A minibinder against a ketosteroid isomerase

An arginine stood out on one strand of this site, a positive charge among valines and an alanine. Beside the strands lay a helical stretch of mostly small side chains, leading to a cluster of acidic ones. The target was the ketosteroid isomerase of Aliterella atlantica CENA595, and the binder was a 75-residue design that met it with two helices. Every structure here was modelled, and every effect on binding was computed from those models rather than measured.

Target sequence: MSQAAQKAAISQYYASLAAMDRDGWLEVLAADAVIYDPVGKPPLRVQENSPKFFDLLSRFYKQFAIVQDYVFIVGQKAAVKWTMRVVAINERTAKAEGISVFEFDKQGKIALIESYWDEASIKGQLAG

Starting binder: HLTPEQLQRELRMRRLRRKIRQFKFVKRKKEVDAEESDDPEEAAEQLAAIDEQIANRETLLRIYEAKSAADAAAQ

Predicted complex (target, then binder):
Amino acid sequence: MSQAAQKAAISQYYASLAAMDRDGWLEVLAADAVIYDPVGKPPLRVQENSPKFFDLLSRFYKQFAIVQDYVFIVGQKAAVKWTMRVVAINERTAKAEGISVFEFDKQGKIALIESYWDEASIKGQLAG
Amino acid sequence: HLTPEQLQRELRMRRLRRKIRQFKFVKRKKEVDAEESDDPEEAAEQLAAIDEQIANRETLLRIYEAKSAADAAAQ
């Protein structure tokens, strides 16, 4: 799988989340994909939990967007530095940044994501 | 003729185009309101959020268009 194709899969992952497009999001994920977001929380097993995950996102955020600041790819792994902006249901805004590590399987699907960011910071910004 | 997968992608693209038009309409209205805003920094943030929603959907649309073009070339 080319680096261009890997970058396109990562872009589809983030753009699908921002658009609340579950089908587009699932298209780039392996059936057995596991997501730690953030690392330290119980993982999301995509096949079992994706409807609940999207329901939770829409319950808390009116809008959110993720911008890929840097993307580095070596073999079947990618490291992405990103910035996220959210607008909560109460119209408050917040920003966060983080790093996510992606692993691709041999079919070119994303099989593992480990995201490093401070989720509590977002909640603090939106509360106050 | 399209496979079921290709047809579903076409439906997703139509939905994205519709949402992009909707956000562009909302943006034009917000630009007018921003000129008279008591809080210009907040108004700018609201416009930026709309731009990001447009940009995200345009990115996804381009990805889907590239996939559809590749499918057509392989026939």

The first mutant introduced E52K and Y64L, and what came back was a large decline in predicted binding. On the binder's second helix, Glu52 had formed a salt bridge with target Arg85, and Tyr64 a hydrogen bond with target Asp21. Both disappeared, and the binder took a different pose, with its Lys52 against target Ala15. Charge repulsion may have contributed, though the edits were not separated. The start remained the working design.

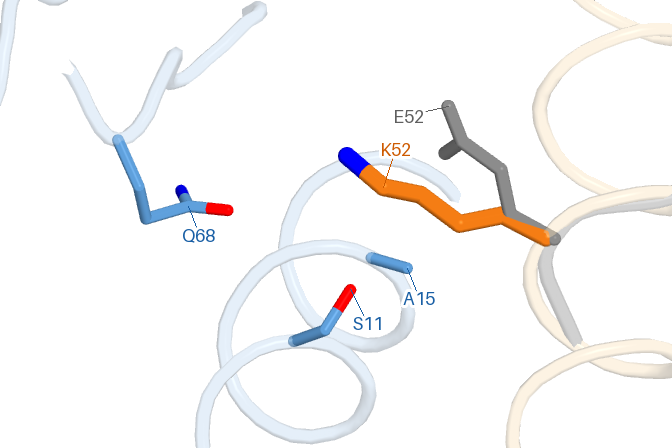
E52K, with the old binder laid onto the new pose, the old side chain gray, the new one orange, and target Ser11, Ala15 and Gln68 blue. Here and below, any dashes link polar atoms that lie close in one sampled model; the text follows the consensus of the predictions, so the two can differ.

Next came A49L and Q53M: a large predicted improvement on the working design. On the second helix, Ala49 had only grazed target Gln63, whereas leucine reached target Arg85 and Val87, plausibly covering nonpolar surface that alanine could not. Binder Met53 stayed against target Gln63 but gave up glutamine's hydrogen bond to the backbone of target Phe64. Meanwhile, binder Asn56 and Arg57 gained hydrogen bonds to the target backbone at Ile66 and Ala18, respectively. Both edits were carried forward.

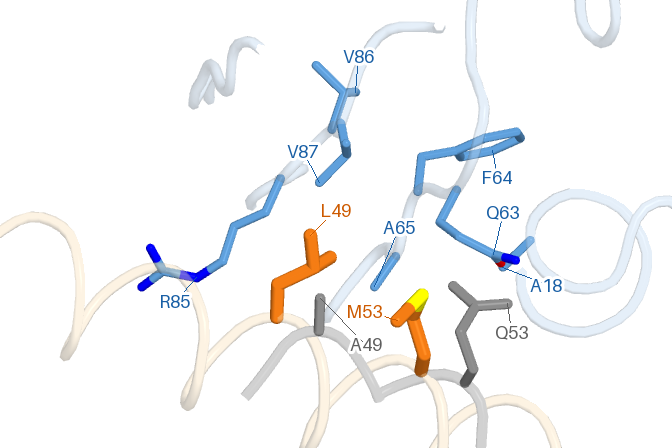
A49L and Q53M, with target residues including Gln63, Phe64, Arg85 and Val87.

V26E, K30R and Q46L made predicted binding stronger. None of the old side chains had held a steady contact. Now Arg30, on the binder's first helix, hydrogen-bonded to target Gln63, perhaps thanks to arginine's longer reach. Binder Leu46 brushed target Val87 and Thr93, while binder Glu26 stayed clear. The credit could not be divided, and all three joined the working design.

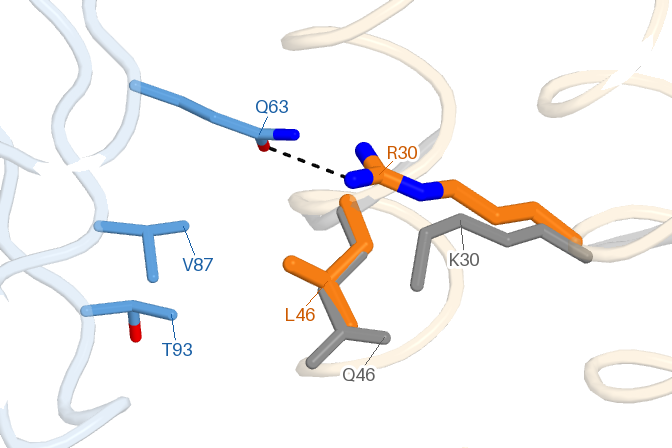
K30R and Q46L, with target Gln63, Val87 and Thr93.

Introducing V32A, A48I and S68N gave no real shift in predicted binding. Binder position 48 leaned on target Arg85 as either alanine or isoleucine, and the other two lay outside the interface. The edits were set aside.

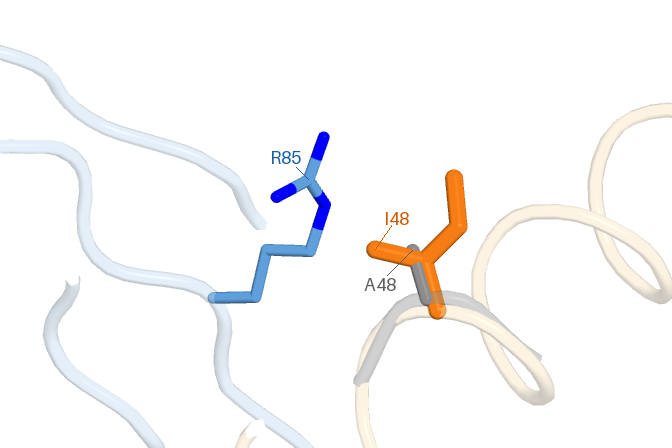
A48I beside target Arg85.

Then came L46A, R57Y and I63V: little predicted change from the working design, which stayed as it was. Binder Tyr57 still rested on target Ala19 but lacked arginine's bond to the target backbone, suggesting that this bond was dispensable. Binder Val63 kept target Gln12 and let go of Ser11, and the light contacts of binder position 46 vanished.

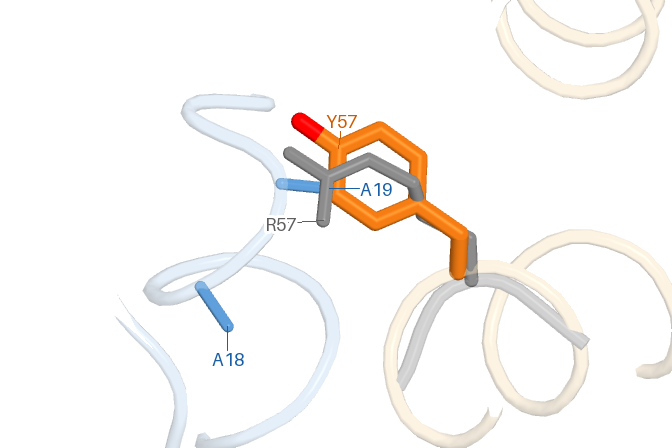
R57Y beside target Ala18 and Ala19.

R12I, L46N and R57E made modelled binding weaker, and were dropped. Arg12, on the binder's first helix, had formed salt bridges with target Asp21 and Glu27; isoleucine merely skimmed Asp21. Binder Glu57 kept target Ala19 without the backbone bond, and binder Asn46 found no partner. Making the binder more negative near an acidic patch was a likely cost.

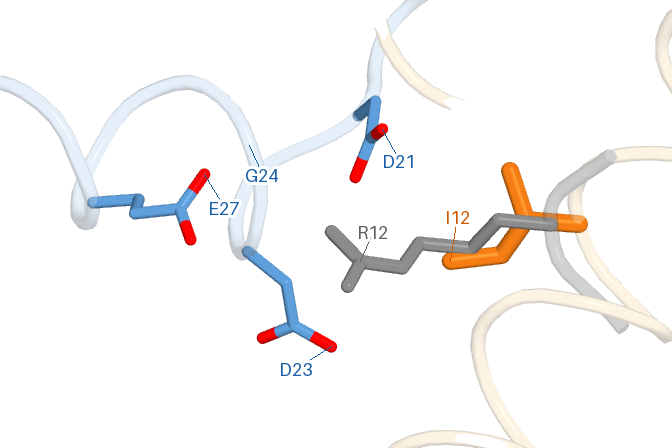
R12I, with target Asp21, Asp23, Gly24 and Glu27.

Putting in Q6M and E58Q left computed binding about where it was. Neither binder position held on to the target before or after, and neither edit was kept.

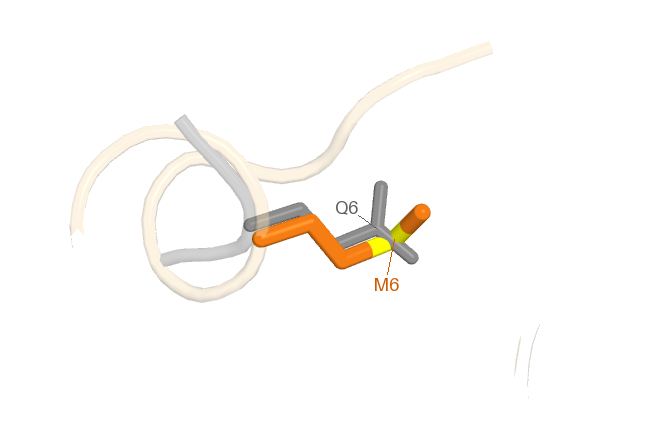
Q6M, with no target residue near enough to draw.

For R15L, L16S and R30F, the prediction was a large regression from the working design. Phenylalanine could not supply the hydrogen bond from binder Arg30 to target Gln63, a plausible part of the loss. Binder Ser16 also gave up leucine's faint touch on target Ala19, while binder position 15 had no lasting contact either way. The mutant was discarded.

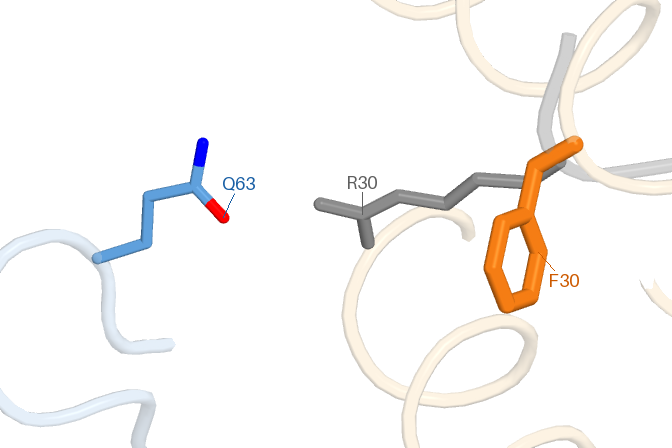
R30F beside target Gln63.

R30K, L46E and Y64W made predicted binding much weaker, and went no further. Binder Trp64 lay against target Gly24 and Glu27, but lacked tyrosine's hydrogen bond to Asp21. Binder Lys30 lost the bond to target Gln63, and binder Glu46 left target Val87 and Thr93. The larger ring apparently did not make up for what was lost.

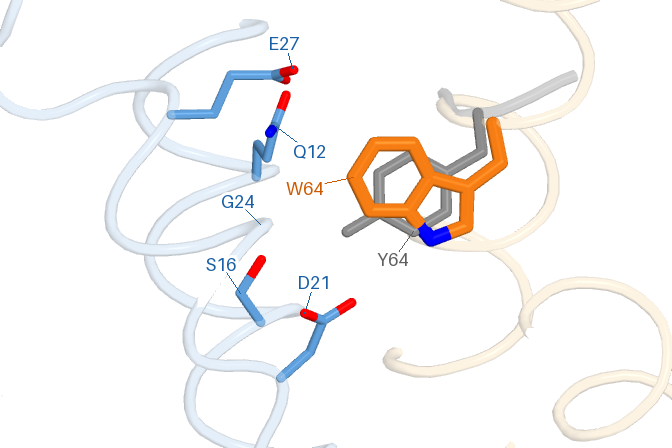
Y64W, with target residues including Asp21, Gly24 and Glu27.

Introducing R12S, L60I and I63W brought a steep decline in expected binding, so the working design stood. Binder Ser12 offered a hydrogen bond to target Asp23 in place of arginine's salt bridges. On the second helix, Ile60 added target Ser16 to its position's old contacts, and Trp63 added target Ala15. The missing charge may have outweighed these gains, or the new shapes may have fitted poorly.

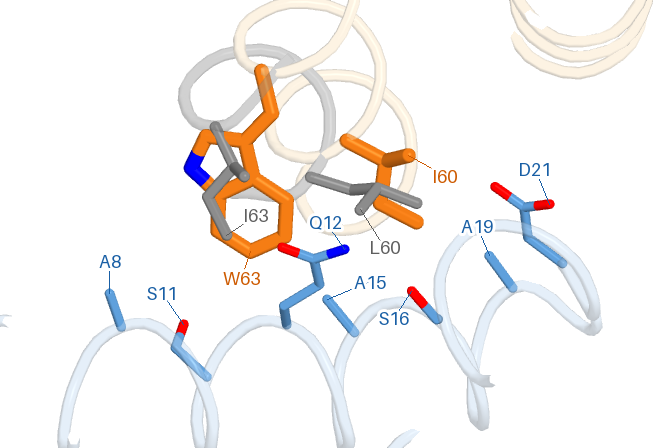
L60I and I63W, with target residues including Ser11, Gln12, Ala15, Ser16 and Asp21.

Next were L16A, A48N and K67H: a predicted step back from the working design, and not adopted. Lys67, late in the binder's second helix, had hydrogen-bonded to target Gln12 and paired with target Glu27. Histidine, shorter and mostly uncharged, hardly reached either, which may explain the decline. Binder Asn48 stayed on target Arg85, while binder Ala16 lost a slight contact with target Ala19.

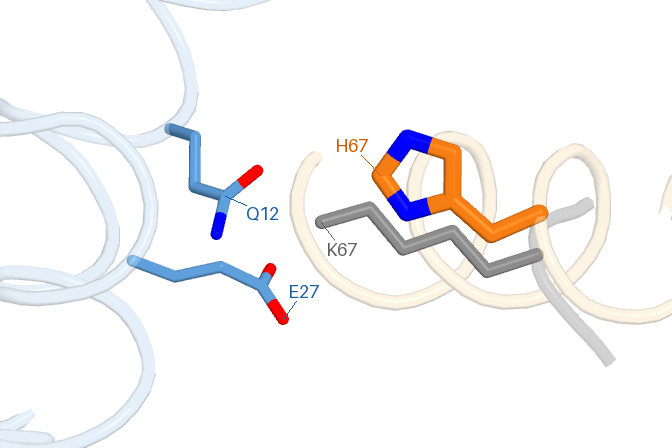
K67H beside target Gln12 and Glu27.

E10L and F23L made modelled binding essentially no different, and were left behind. Neither of these first-helix positions engaged the target before or after. A salt bridge appeared between binder Glu45 and target Lys95, without evident benefit.

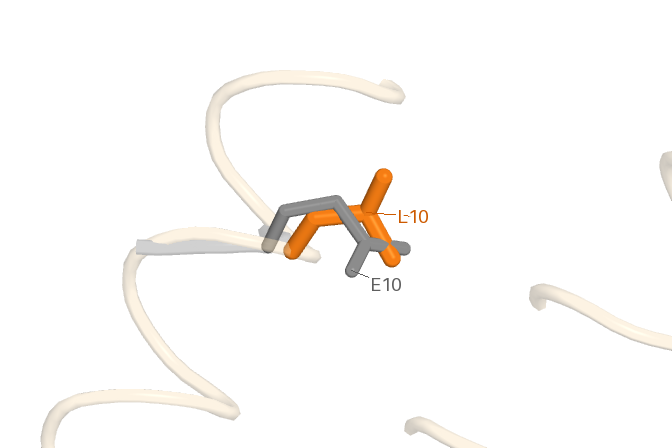
E10L, with no target residue within drawing range.

With L16I, R57F and K67R in place, predicted binding fell sharply, and the edits were rejected. Binder Arg67 preserved lysine's bonds to target Gln12 and Glu27. Binder Phe57 lost the backbone bond to target Ala18, but so had the tolerated tyrosine. Binder Ile16 no longer brushed target Ala19, and target Asp21 lost its links to binder Arg12 and Leu60. These changes did not clearly explain so large a fall.

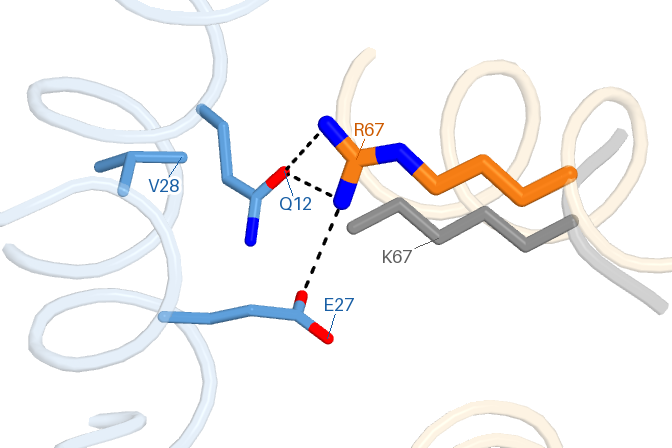
K67R, with target Gln12, Glu27 and Val28.

Then came Q6M and A66R: no appreciable predicted change from the working design, which was retained. Old and new side chains alike made no sustained contact with the target.

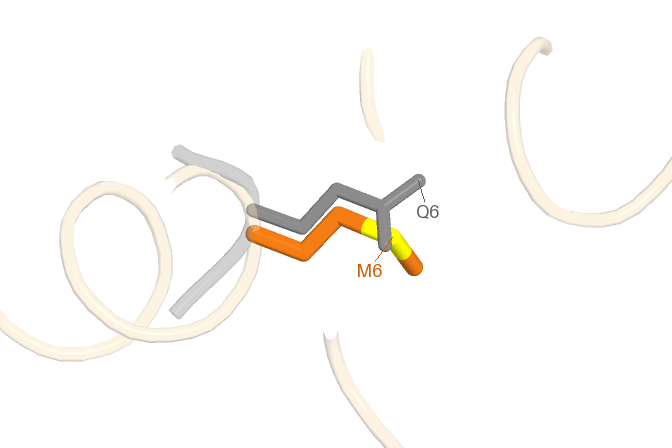
Q6M, with no target residue close enough to show.

A48E and E52D made little difference to computed binding, and were not carried forward. Binder Asp52, though shorter than glutamate, kept both the salt bridge to target Arg85 and the contact with target Val67. Binder Glu48 lay against that same arginine, as alanine had. Either acid seemed to serve at position 52.

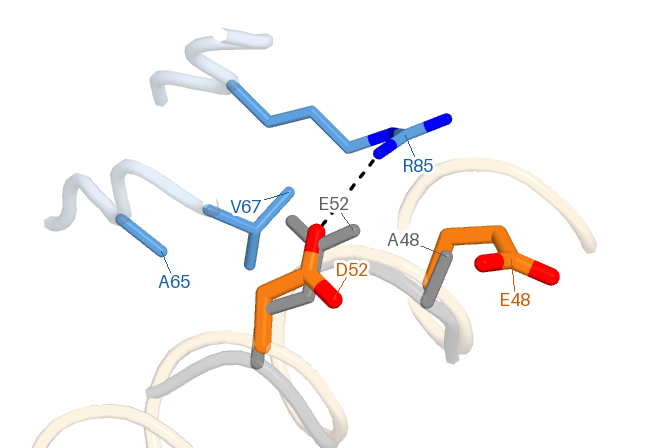
E52D and A48E, with target Ala65, Val67 and Arg85.

Introducing L16I, A48P and E52R produced a large decline in predicted binding, and the mutant was dropped. Binder Arg52 still touched target Val67, but brought a like charge in place of the salt bridge to Arg85. Binder Pro48 loosened its contact with that target arginine and may have strained the second helix, while binder Ile16 only grazed target Asp21. Both charge reversals at position 52 had now fared badly, though neither came alone.

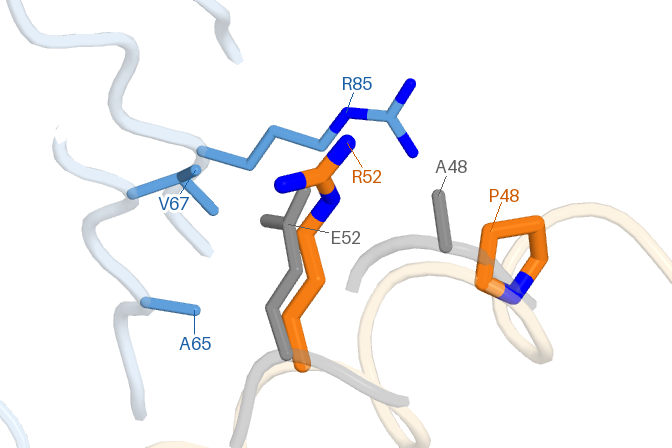
E52R and A48P, with target Ala65, Val67 and Arg85.

For R15E and L49R, the prediction was a regression from the working design, and neither was kept. Binder Leu49 had nestled among target Phe64, Ala65, Arg85 and Val87. Arginine kept the latter pair and hydrogen-bonded to target Gln63, which lost its bond to binder Arg30. A positive charge probably suited this largely nonpolar spot beside target Arg85 less well. Binder position 15 remained out of steady contact.

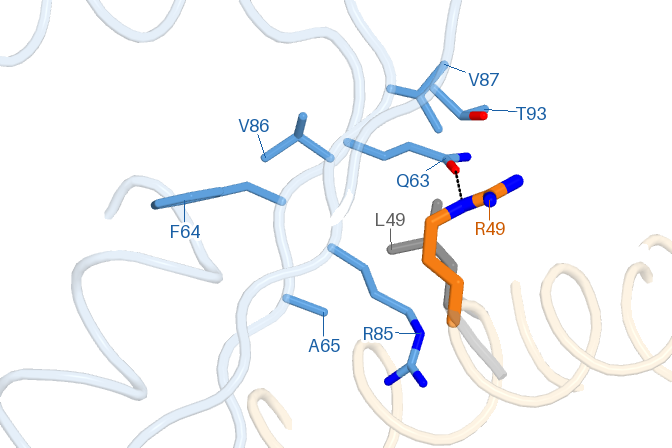
L49R, with target residues including Gln63, Phe64, Ala65, Arg85 and Val87.

R12H, R30S and L60M made predicted binding much weaker, and were discarded. Binder His12 managed a hydrogen bond to target Asp21 but no salt bridges, and binder Ser30 fell short of target Gln63. Methionine at binder position 60 traded target Asp21 for Gln12 and Ser16 while keeping Ala15. Losing both arginines was a plausible cause, though not an isolated one.

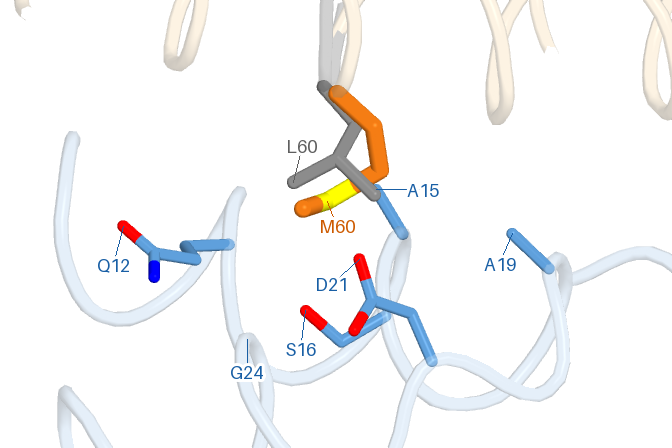
L60M, with target residues including Gln12, Ala15, Ser16 and Asp21.

The best design overall was therefore the third mutant, carrying V26E, K30R, Q46L, A49L and Q53M. It was predicted to bind far better than the start, and its interface was modelled with confidence.

Final binder: HLTPEQLQRELRMRRLRRKIRQFKFEKRKREVDAEESDDPEEAAELLALIDEMIANRETLLRIYEAKSAADAAAQ

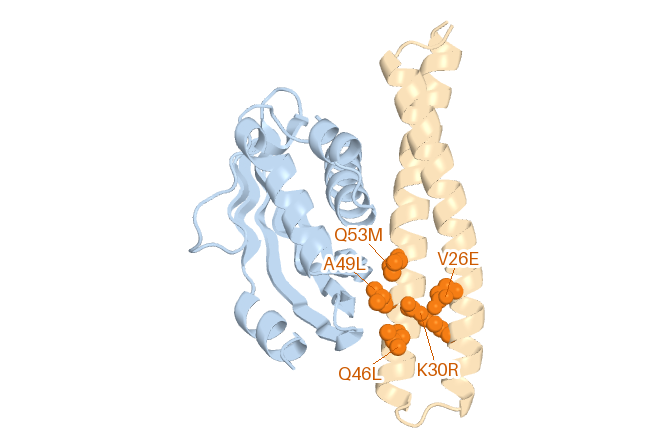
The whole final complex, with the target pale blue, the binder pale orange, and side chains that differ from the start as orange spheres.

So what did this target want? Over its strands, the predictions favored leucine at binder position 49 together with methionine at 53, an acid at 52 facing target Arg85, and arginine at 30 reaching target Gln63. Over its helices and acidic patch, they favored keeping binder Arg12 and Lys67 for salt bridges, Tyr64 for its hydrogen bond to target Asp21, and modest aliphatic side chains, leucine at 60 and isoleucine or valine at 63. Binder Asn56 bonded to the target backbone but was never varied.

The predictions went against mutants with positive charge at binder positions 49 or 52, proline at 48, tryptophan at 63 or 64, or any tested replacement of binder Arg12, Leu16 or Arg30. Because edits always came in groups, each of these preferences remained an inference. Mutants edited only away from the interface left predicted binding about the same.